Engineer: The target is a DUF924 family protein from Erythrobacteraceae.

Target sequence: MSAGANDLPETAKAVLHFWFFELGPKDWFSASDELDRTIRERFGAVLDQASDGRLDDWSRSPTGLVALVIVLDQFSRNIHRGTARAYAQDEKAQGLTCEAIERRLNANLGVDARQFLYMPLMHAEDIELQRLSVQKFSALAQASADTVDFALRHRDIVEEYGRFPYRNAVLGRDSTEHERAFIEREGNPFG

Starting minibinder: SDKPYPDLQKQVEDMVEEGESAEAIQKVFRGFLKEHNNSPKAIRMVKFLKLLALDKYPELVKQ

This is the structural model for those sequences.
Amino acid sequence: MSAGANDLPETAKAVLHFWFFELGPKDWFSASDELDRTIRERFGAVLDQASDGRLDDWSRSPTGLVALVIVLDQFSRNIHRGTARAYAQDEKAQGLTCEAIERRLNANLGVDARQFLYMPLMHAEDIELQRLSVQKFSALAQASADTVDFALRHRDIVEEYGRFPYRNAVLGRDSTEHERAFIEREGNPFG
Amino acid sequence: SDKPYPDLQKQVEDMVEEGESAEAIQKVFRGFLKEHNNSPKAIRMVKFLKLLALDKYPELVKQ
């Protein structure tokens, strides 16, 4: 039996399904009484179990760890909004995040999952964790901005030339005068 | 069952259990996204399934 999706507890899969599929970015960053009520009804017992240490074995895998961090950091706030209990699991979540970084469990996570794995650092009343937060979220923003820049630059070339002129030589295609000017000026701008 | 996607999740989970290649799973995702015109919901489903398969198939996420 392979390790992975089939080895995750069904409850951890339910947390990930809810957070990443049933919800999207618009839900993550907006307060909503309806959302808070939904999380309380569906995941209140899960938060209790996580708080008691009964779900700590989710942290054995990167995917289970992300689910656990979401429960401790995000669901705690949804369920206990406006009370001190909203923050009661913050230190545990921060410890899991720091351990995950030390163990490199974050290395293969996608951007959305890494964002929520790192979120406990942003919530920390600890200047060193706040500095780490800025480092991690800056790296996420820069990678995303770099990818958009590459996409815009590629689009602009195809919009102007209909193709990538720097590929002409290897593909056996004759360059136009316009394309030769681009190649002379830019070469292969992506590599 | 939820008509849009319960068959995709089961298909991918079976492929993971059977040890199918990452390329085969990625082909399934590309076909699914094409079928659903890259709708936001279809994209979220693919991202969710990639996260579930991460331990065995980290290359699916790094695309």
């Amino acid at each position: 039996m392979s390790a992975g999706a089939n080895d995750l507890p069904e409850t951890a899969k339910a947390v990930l399904h809810f957070w990443f599929f049933e919800l999207g970015p618009k839900d993550w960053f907006s307060a909503s009484d309806e959302l808070d009520r939904t999380i309380r009804e569906r995941f209140g017992a899960v938060l209790d179990q996580a708080s008691d240490g009964r779900l700590d074995d989710w942290s054995r895998s990167p995917t289970g760890l992300v689910a656990l961090v979401i429960v401790l950091d995000q669901f705690s706030r949804n369920i206990h909004r406006g009370t001190a209990r909203a923050y009661a699991q913050d230190e545990k979540a921060q410890g899991l995040t720091c351990e995950a970084i030390e163990r490199r469990l974050n290395a293969n996570l996608g951007v959305d999952a890494r964002q929520f794995l790192y979120m406990p650092l942003m919530h920390a009343e600890d200047i060193e964790l706040q500095r780490l937060s800025v480092q991690k979220f800056s790296a996420l923003a820069q990678a995303s901005a770099d990818t958009v820049d590459f996409a815009l630059r590629h689009r602009d070339i195809v919009e102007e030339y209909g193709r990538f002129p720097y590929r002409n030589a290897v593909l056996g295609r004759d360059s136009t005068e316009h394309e030769r000017a681009f190649i002379e000026r830019e070469g292969n701008p992506f590599g | 069952s939820d008509k849009p996607y319960p068959d995709l999740q089961k298909q991918v989970e079976d492929m993971v259990e059977e040890g199918e290649s990452a390329e085969a799973i990625q082909k399934v995702f590309r076909g699914f996204l094409k079928e659903h015109n890259n709708s936001p919901k279809a994209i979220r489903m693919v991202k969710f399934l990639k996260l579930l398969a991460l331990d065995k198939y980290p290359e699916l996420v790094k695309q």

Every structure and binding outcome discussed here is a computational prediction rather than a measurement.

The first round edits the binder with D2M and I43K. Does binding survive intact?

Analyst: Yes, it is predicted to stay intact. Position 2 in helix 1 and position 43 in helix 3 make no lasting contact with the target before or after the edits. The starting design remains the baseline.

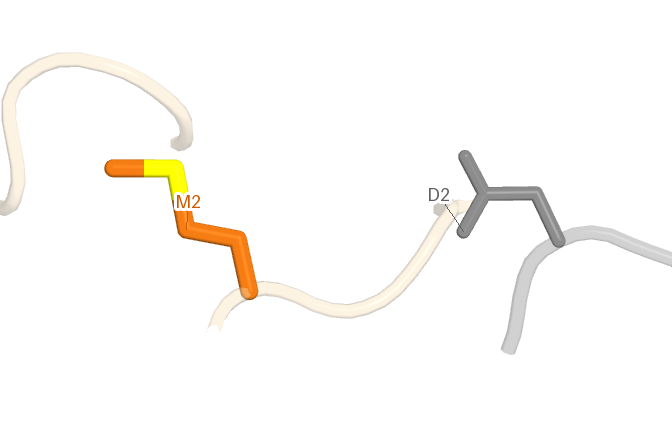
D2M, with the old binder overlaid on the new pose: the old side chain is gray, the new one orange, and target residues, blue in close-ups, are too distant to appear here. The close-ups each come from a single predicted structure, whose polar contacts are dashed; only those that persist from model to model count as bonds in the text.

Engineer: Are V16N and F48M tolerated without loss of affinity?

Analyst: No, predicted affinity falls sharply. Binder F48, in helix 3, rests against target L16, H17 and F21, while binder V16, in helix 1, has no stable target contact. The variant has no reliable bound position. Losing the aromatic ring is a plausible cause, but V16N could also disturb the binder's fold.

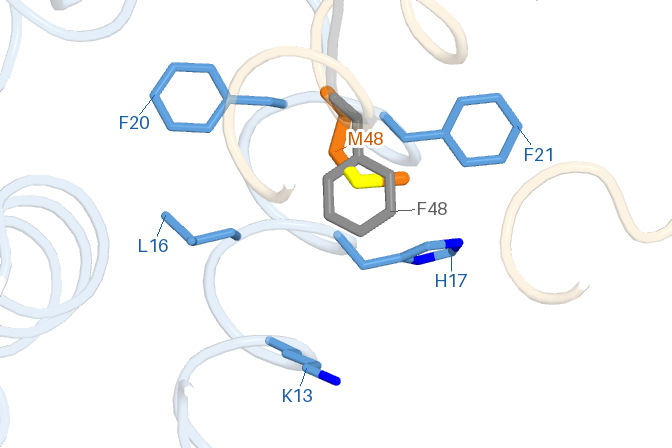
F48M beside target K13, L16, H17, F20 and F21.

Engineer: If a variant with F48Q and V61T were made, would it lose grip on the target?

Analyst: Yes, its modelled grip loosens greatly, and it cannot be placed with confidence. Binder V61, in a loop, only grazes target N108, L109 and G110. The likelier cause is a polar glutamine replacing the ring at binder position 48, though the edits are not separated.

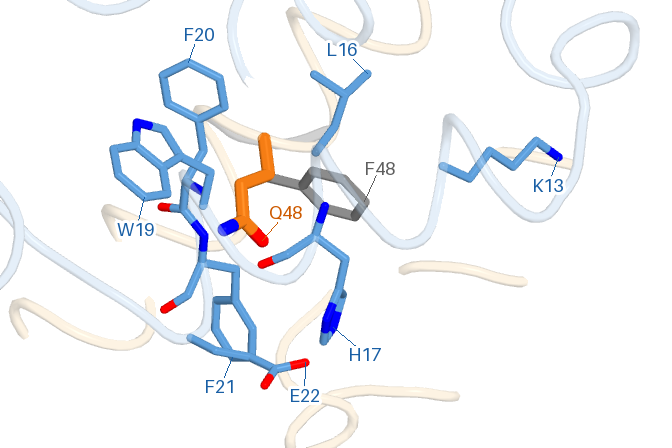
F48Q, overlaid on the earlier design's pose, with target residues including L16, H17, F20 and F21.

Engineer: True or false: E13D makes this a weaker binder.

Analyst: False; predicted binding barely shifts. Binder E13, in helix 1, forms a salt bridge with target K13 and a backbone hydrogen bond to target N6. The shorter aspartate just brushes N6, and binder K62 also loses its hydrogen bond to target N108. These polar links appear dispensable here. The baseline stays.

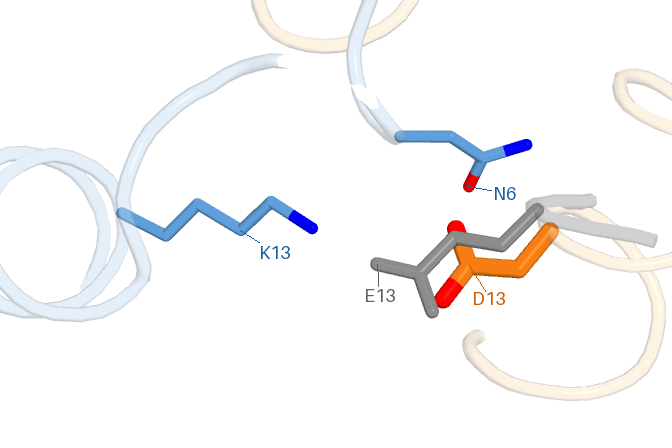
E13D with target N6 and K13.

Engineer: Compared with the baseline, does L54S improve binding?

Analyst: Yes, computed binding improves. Binder L54, in helix 3, lies against target N108 and L109, whereas serine only skims target T63 and N108. Elsewhere, binder D55 settles against target T63 and binder V61 against target G110, while binder L51 loses its contact with target L16 and its backbone hydrogen bond to T63. The smaller side chain may let this end of the helix seat differently. L54S joins the baseline.

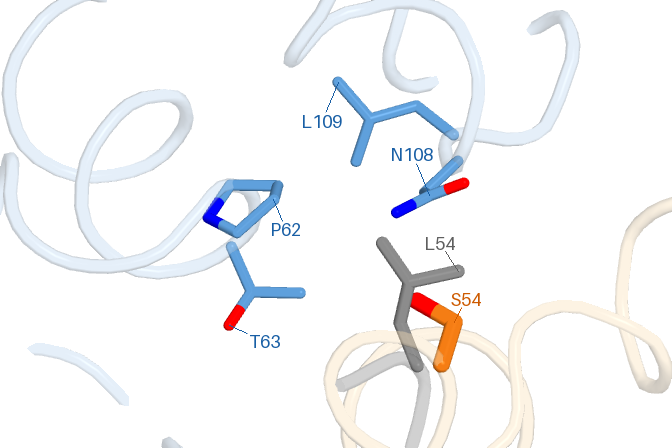
L54S with target P62, T63, N108 and L109.

Engineer: Does binding come through K47H and D55L intact?

Analyst: No, it is predicted to weaken. In helix 3, K47H removes a salt bridge to target D112. D55L trades hydrogen bonds to target S61 and T63 for nonpolar contact with target A3 and P62, and binder L51 regains target L16. Losing the charge pair or the hydrogen bonds might matter, but neither edit can be blamed alone.

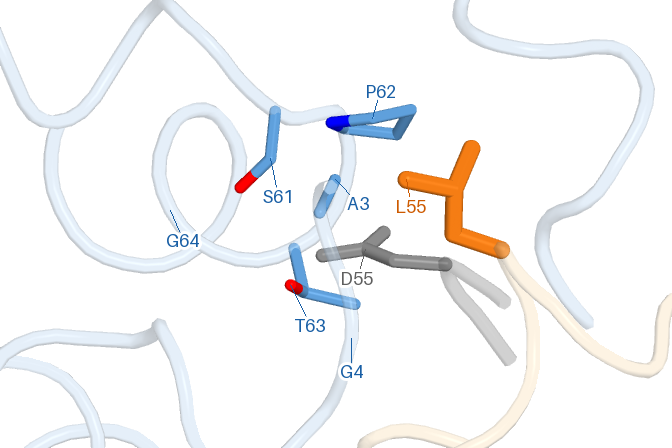
D55L with target A3, S61, P62 and T63 among the residues shown.

Engineer: Can the binder take K41D and L51A without losing affinity?

Analyst: No, the expected loss is large. Both sit in helix 3, where K41 leans on target F21 and L51 on target F20 and T63. Aspartate hardly reaches F21, and alanine keeps only a faint touch on T63. Both edits remove hydrocarbon from beside the target's aromatic rings, which probably explains the loss, though their shares are unknown.

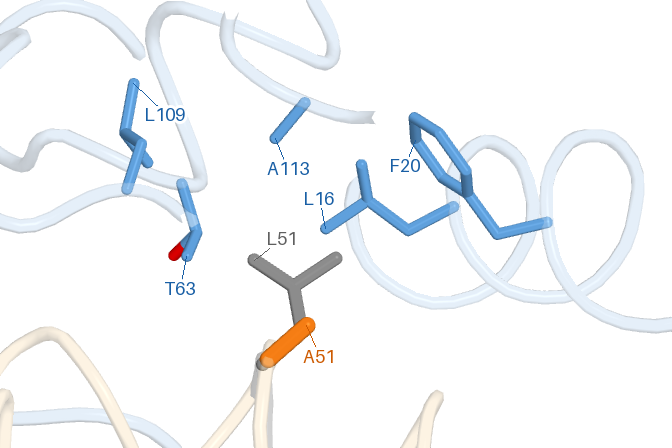
L51A with target L16, F20, T63, L109 and A113.

Engineer: Would a variant carrying E13Q and P58I lose grip?

Analyst: Yes, its predicted grip loosens. Neutral glutamine gives up the salt bridge to target K13, while isoleucine in the binder's loop meets target N108 as proline does. Binder K47 also loses its bridge to target D112, and binder L52 its contact with target K13. Since E13D loses the K13 bridge harmlessly, the cause may be those wider shifts or the loss of proline's backbone rigidity.

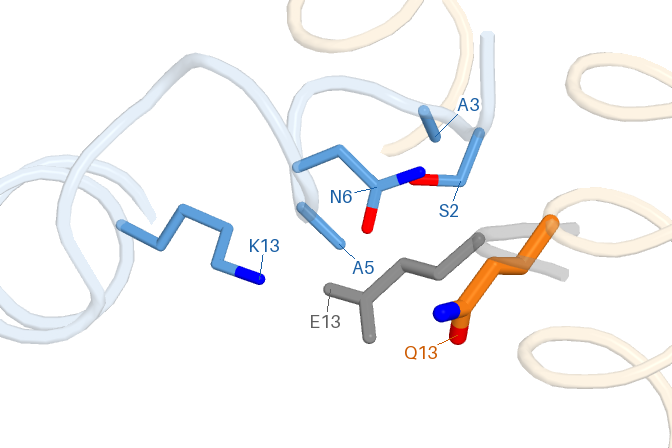
E13Q with target S2, A3, A5, N6 and K13.

Engineer: True or false: P6R with D55E weakens binding.

Analyst: False, the binder is predicted to become stronger. Position 6, in helix 1, has no persistent target contact with either side chain. Glutamate at binder position 55 rests on target P62, giving up aspartate's hydrogen bonds to S61 and T63, so those are apparently not essential. Binder P4 also leaves target F21, and binder V61 leaves target G110. The contacts do not explain the gain. Both edits enter the baseline.

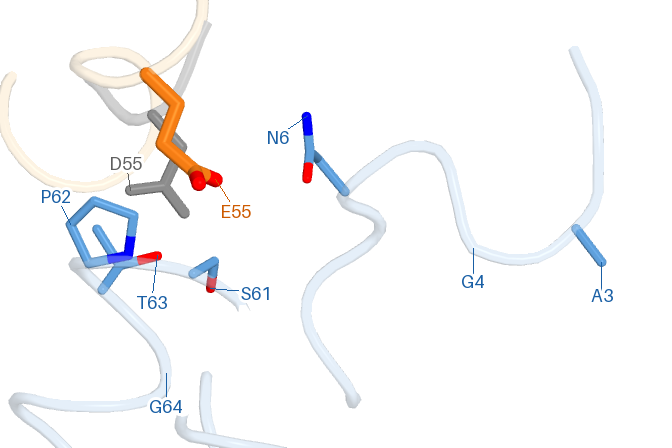
D55E with target residues including S61, P62 and T63.

Engineer: Does the Q63F version bind better than the baseline?

Analyst: No, modelled binding is on a par. Q63, the binder's terminal residue, hydrogen-bonds to the backbone of target A107, and phenylalanine finds no lasting partner. That bond seems to contribute little, as is common at a flexible chain end. The edit is not kept.

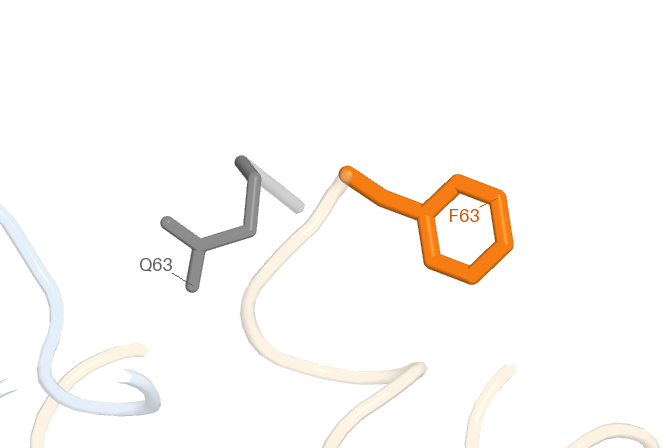
Q63F, with the old binder overlaid on the new pose and no target residue near enough to draw.

Engineer: Does binding survive F48W intact?

Analyst: No, it weakens in the prediction. Tryptophan keeps phenylalanine's contacts with target L16, H17 and F21 and adds target K13. Touching more residues need not mean fitting better: the site seems to suit the smaller, wholly nonpolar ring.

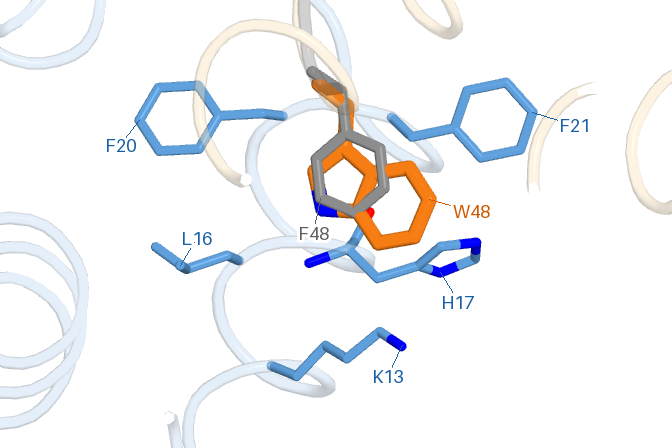
F48W with target K13, L16, H17, F20 and F21.

Engineer: Is E55V tolerated without loss of affinity?

Analyst: Yes, computed affinity is essentially unchanged. Glutamate lies against target P62, while valine only brushes target P62 and T63. Binder position 55 apparently needs no negative charge in this setting. The baseline keeps glutamate.

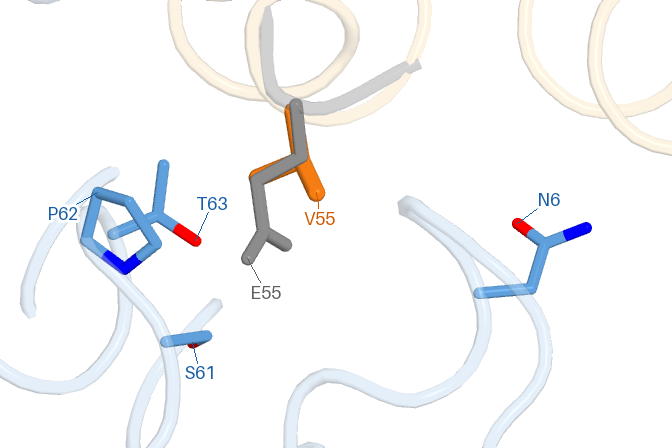
E55V with target N6, S61, P62 and T63.

Engineer: If E13N and F48N were made together, would the binder lose grip?

Analyst: Yes, its grip is expected to loosen drastically. The baseline has binder E13 paired with target K13 and binder F48 against target L16, H17 and F21; the variant yields no trustworthy bound arrangement. A small, polar asparagine is a poor substitute for a phenyl ring, which fits the other results at position 48, although E13N may contribute.

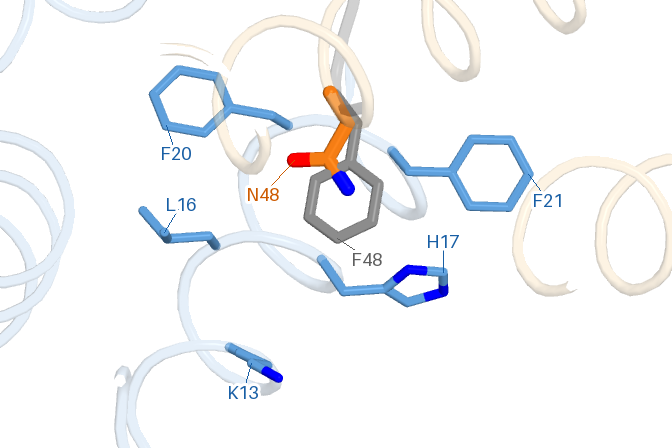
F48N with target K13, L16, H17, F20 and F21.

Engineer: True or false: K56Q plus K62E makes a weaker binder.

Analyst: False, predicted binding strengthens. Neither lysine holds a steady contact in the baseline. Binder Q56, in helix 3, now grazes target G4 and A5, and binder E62, in the terminal loop, grazes target G110, V111 and Q142. Such light touches hardly explain the gain. Reduced positive charge might help, but neither edit is isolated. Both are carried forward.

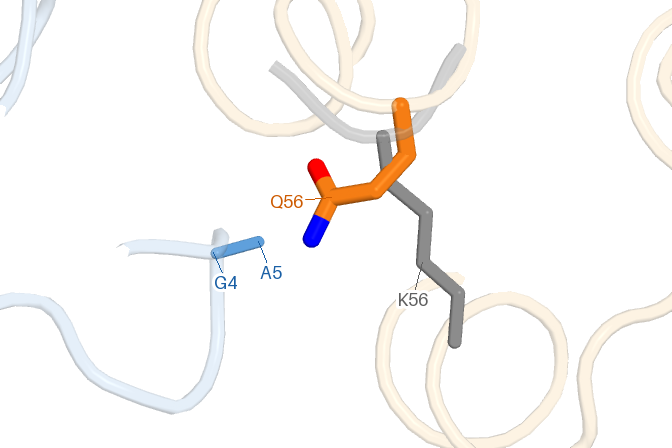
K56Q with target G4 and A5.

Engineer: Against that baseline, do Y5R and R44Y improve binding?

Analyst: No, modelled binding declines steeply. Binder Y5 in helix 1 and R44 in helix 3 both press against target F21, and R44 also hydrogen-bonds to its backbone. The variant's placement is too uncertain to read contacts from. Changing both residues plausibly breaks up the cluster around F21.

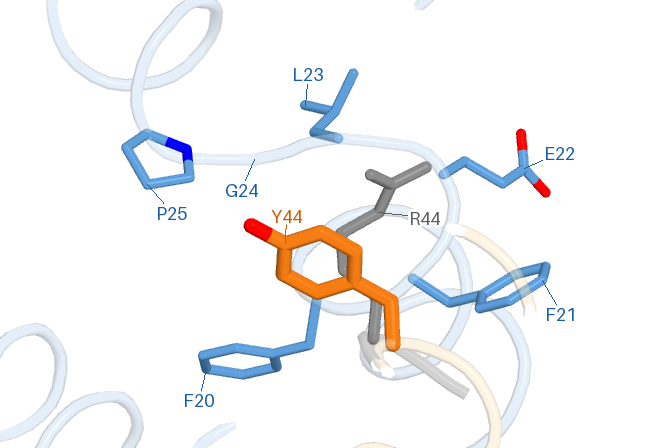
R44Y with target F20, F21, E22, L23, G24 and P25.

Engineer: Does E62D leave binding intact?

Analyst: Yes, predicted binding holds about level. The shorter aspartate keeps the charge and still skims target G110 and V111, though it no longer reaches target Q142. Side-chain length seems unimportant between these two acids. Glutamate stays in the baseline.

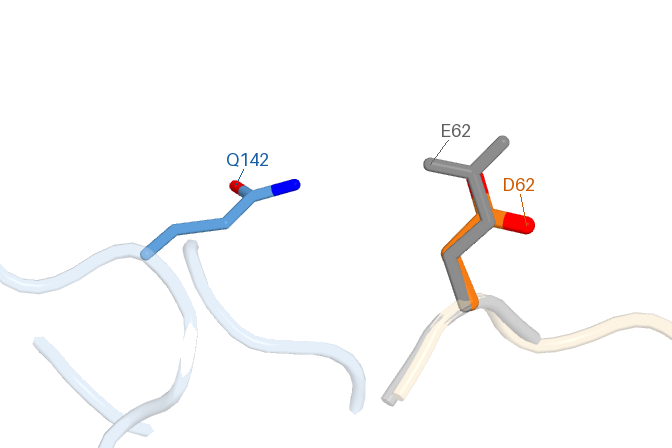
E62D with target Q142.

Engineer: Is R44Y alone tolerated without loss of affinity?

Analyst: No, predicted affinity drops. Tyrosine lies against target F21, G24 and P25 but lacks arginine's hydrogen bond to the F21 backbone, suggesting that the added packing cannot replace it. The loss is smaller than with Y5R included, which implies that binder position 5 matters too, at least alongside R44Y.

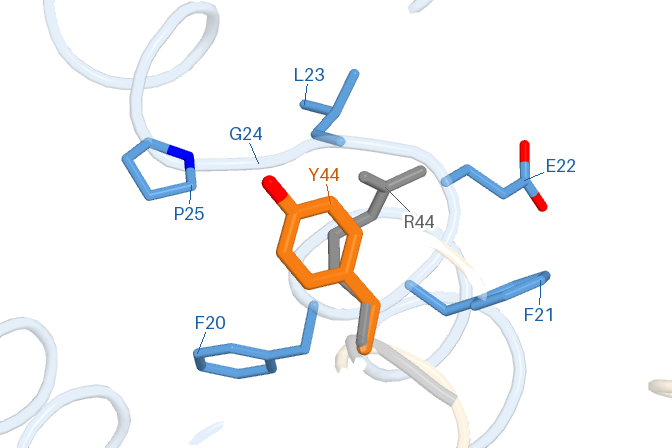
R44Y beside target F21, G24, P25 and their neighbours.

Engineer: Which design is best overall?

Analyst: The one carrying P6R, L54S, D55E, K56Q and K62E. It is predicted to bind far better than the start, with a confidently modelled interface.

Final sequence: SDKPYRDLQKQVEDMVEEGESAEAIQKVFRGFLKEHNNSPKAIRMVKFLKLLASEQYPELVEQ

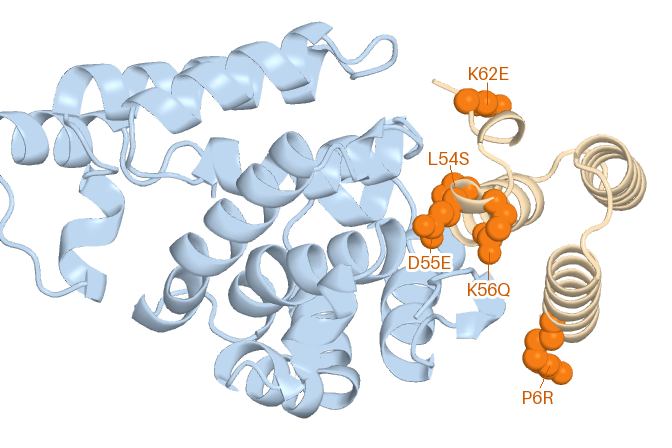
The final complex, with the target pale blue, the binder pale orange and side chains that differ from the start as orange spheres.

Engineer: What does this target want from a binder?

Analyst: The predictions favor close packing on the target helix bearing L16, H17, F20 and F21. Binder Y5, K41, R44, M45 and F48 gather around target F21, and binder L51 covers target L16, F20 and T63. Single edits support phenylalanine over tryptophan at binder position 48, and hydrogen-bonding arginine over tyrosine at 44. Paired edits suggest keeping an aromatic ring at 5, a long side chain at 41 and a bulky aliphatic one at 51.

Around that core, binder E13 and L52 meet target K13, while binder P58 and V61 rest on target N108 and L109, respectively. On the binder's periphery, the predictions favor a small serine at 54 and, as pairs, R6 with E55 and Q56 with E62. Positions 55, 62 and 63 accept some variation.

They disfavor replacing binder F48, shortening K41 and L51 together, and the pairs K47H with D55L and E13Q with P58I. The favored approach is to preserve the cluster around target F21 and seek gains at its edges.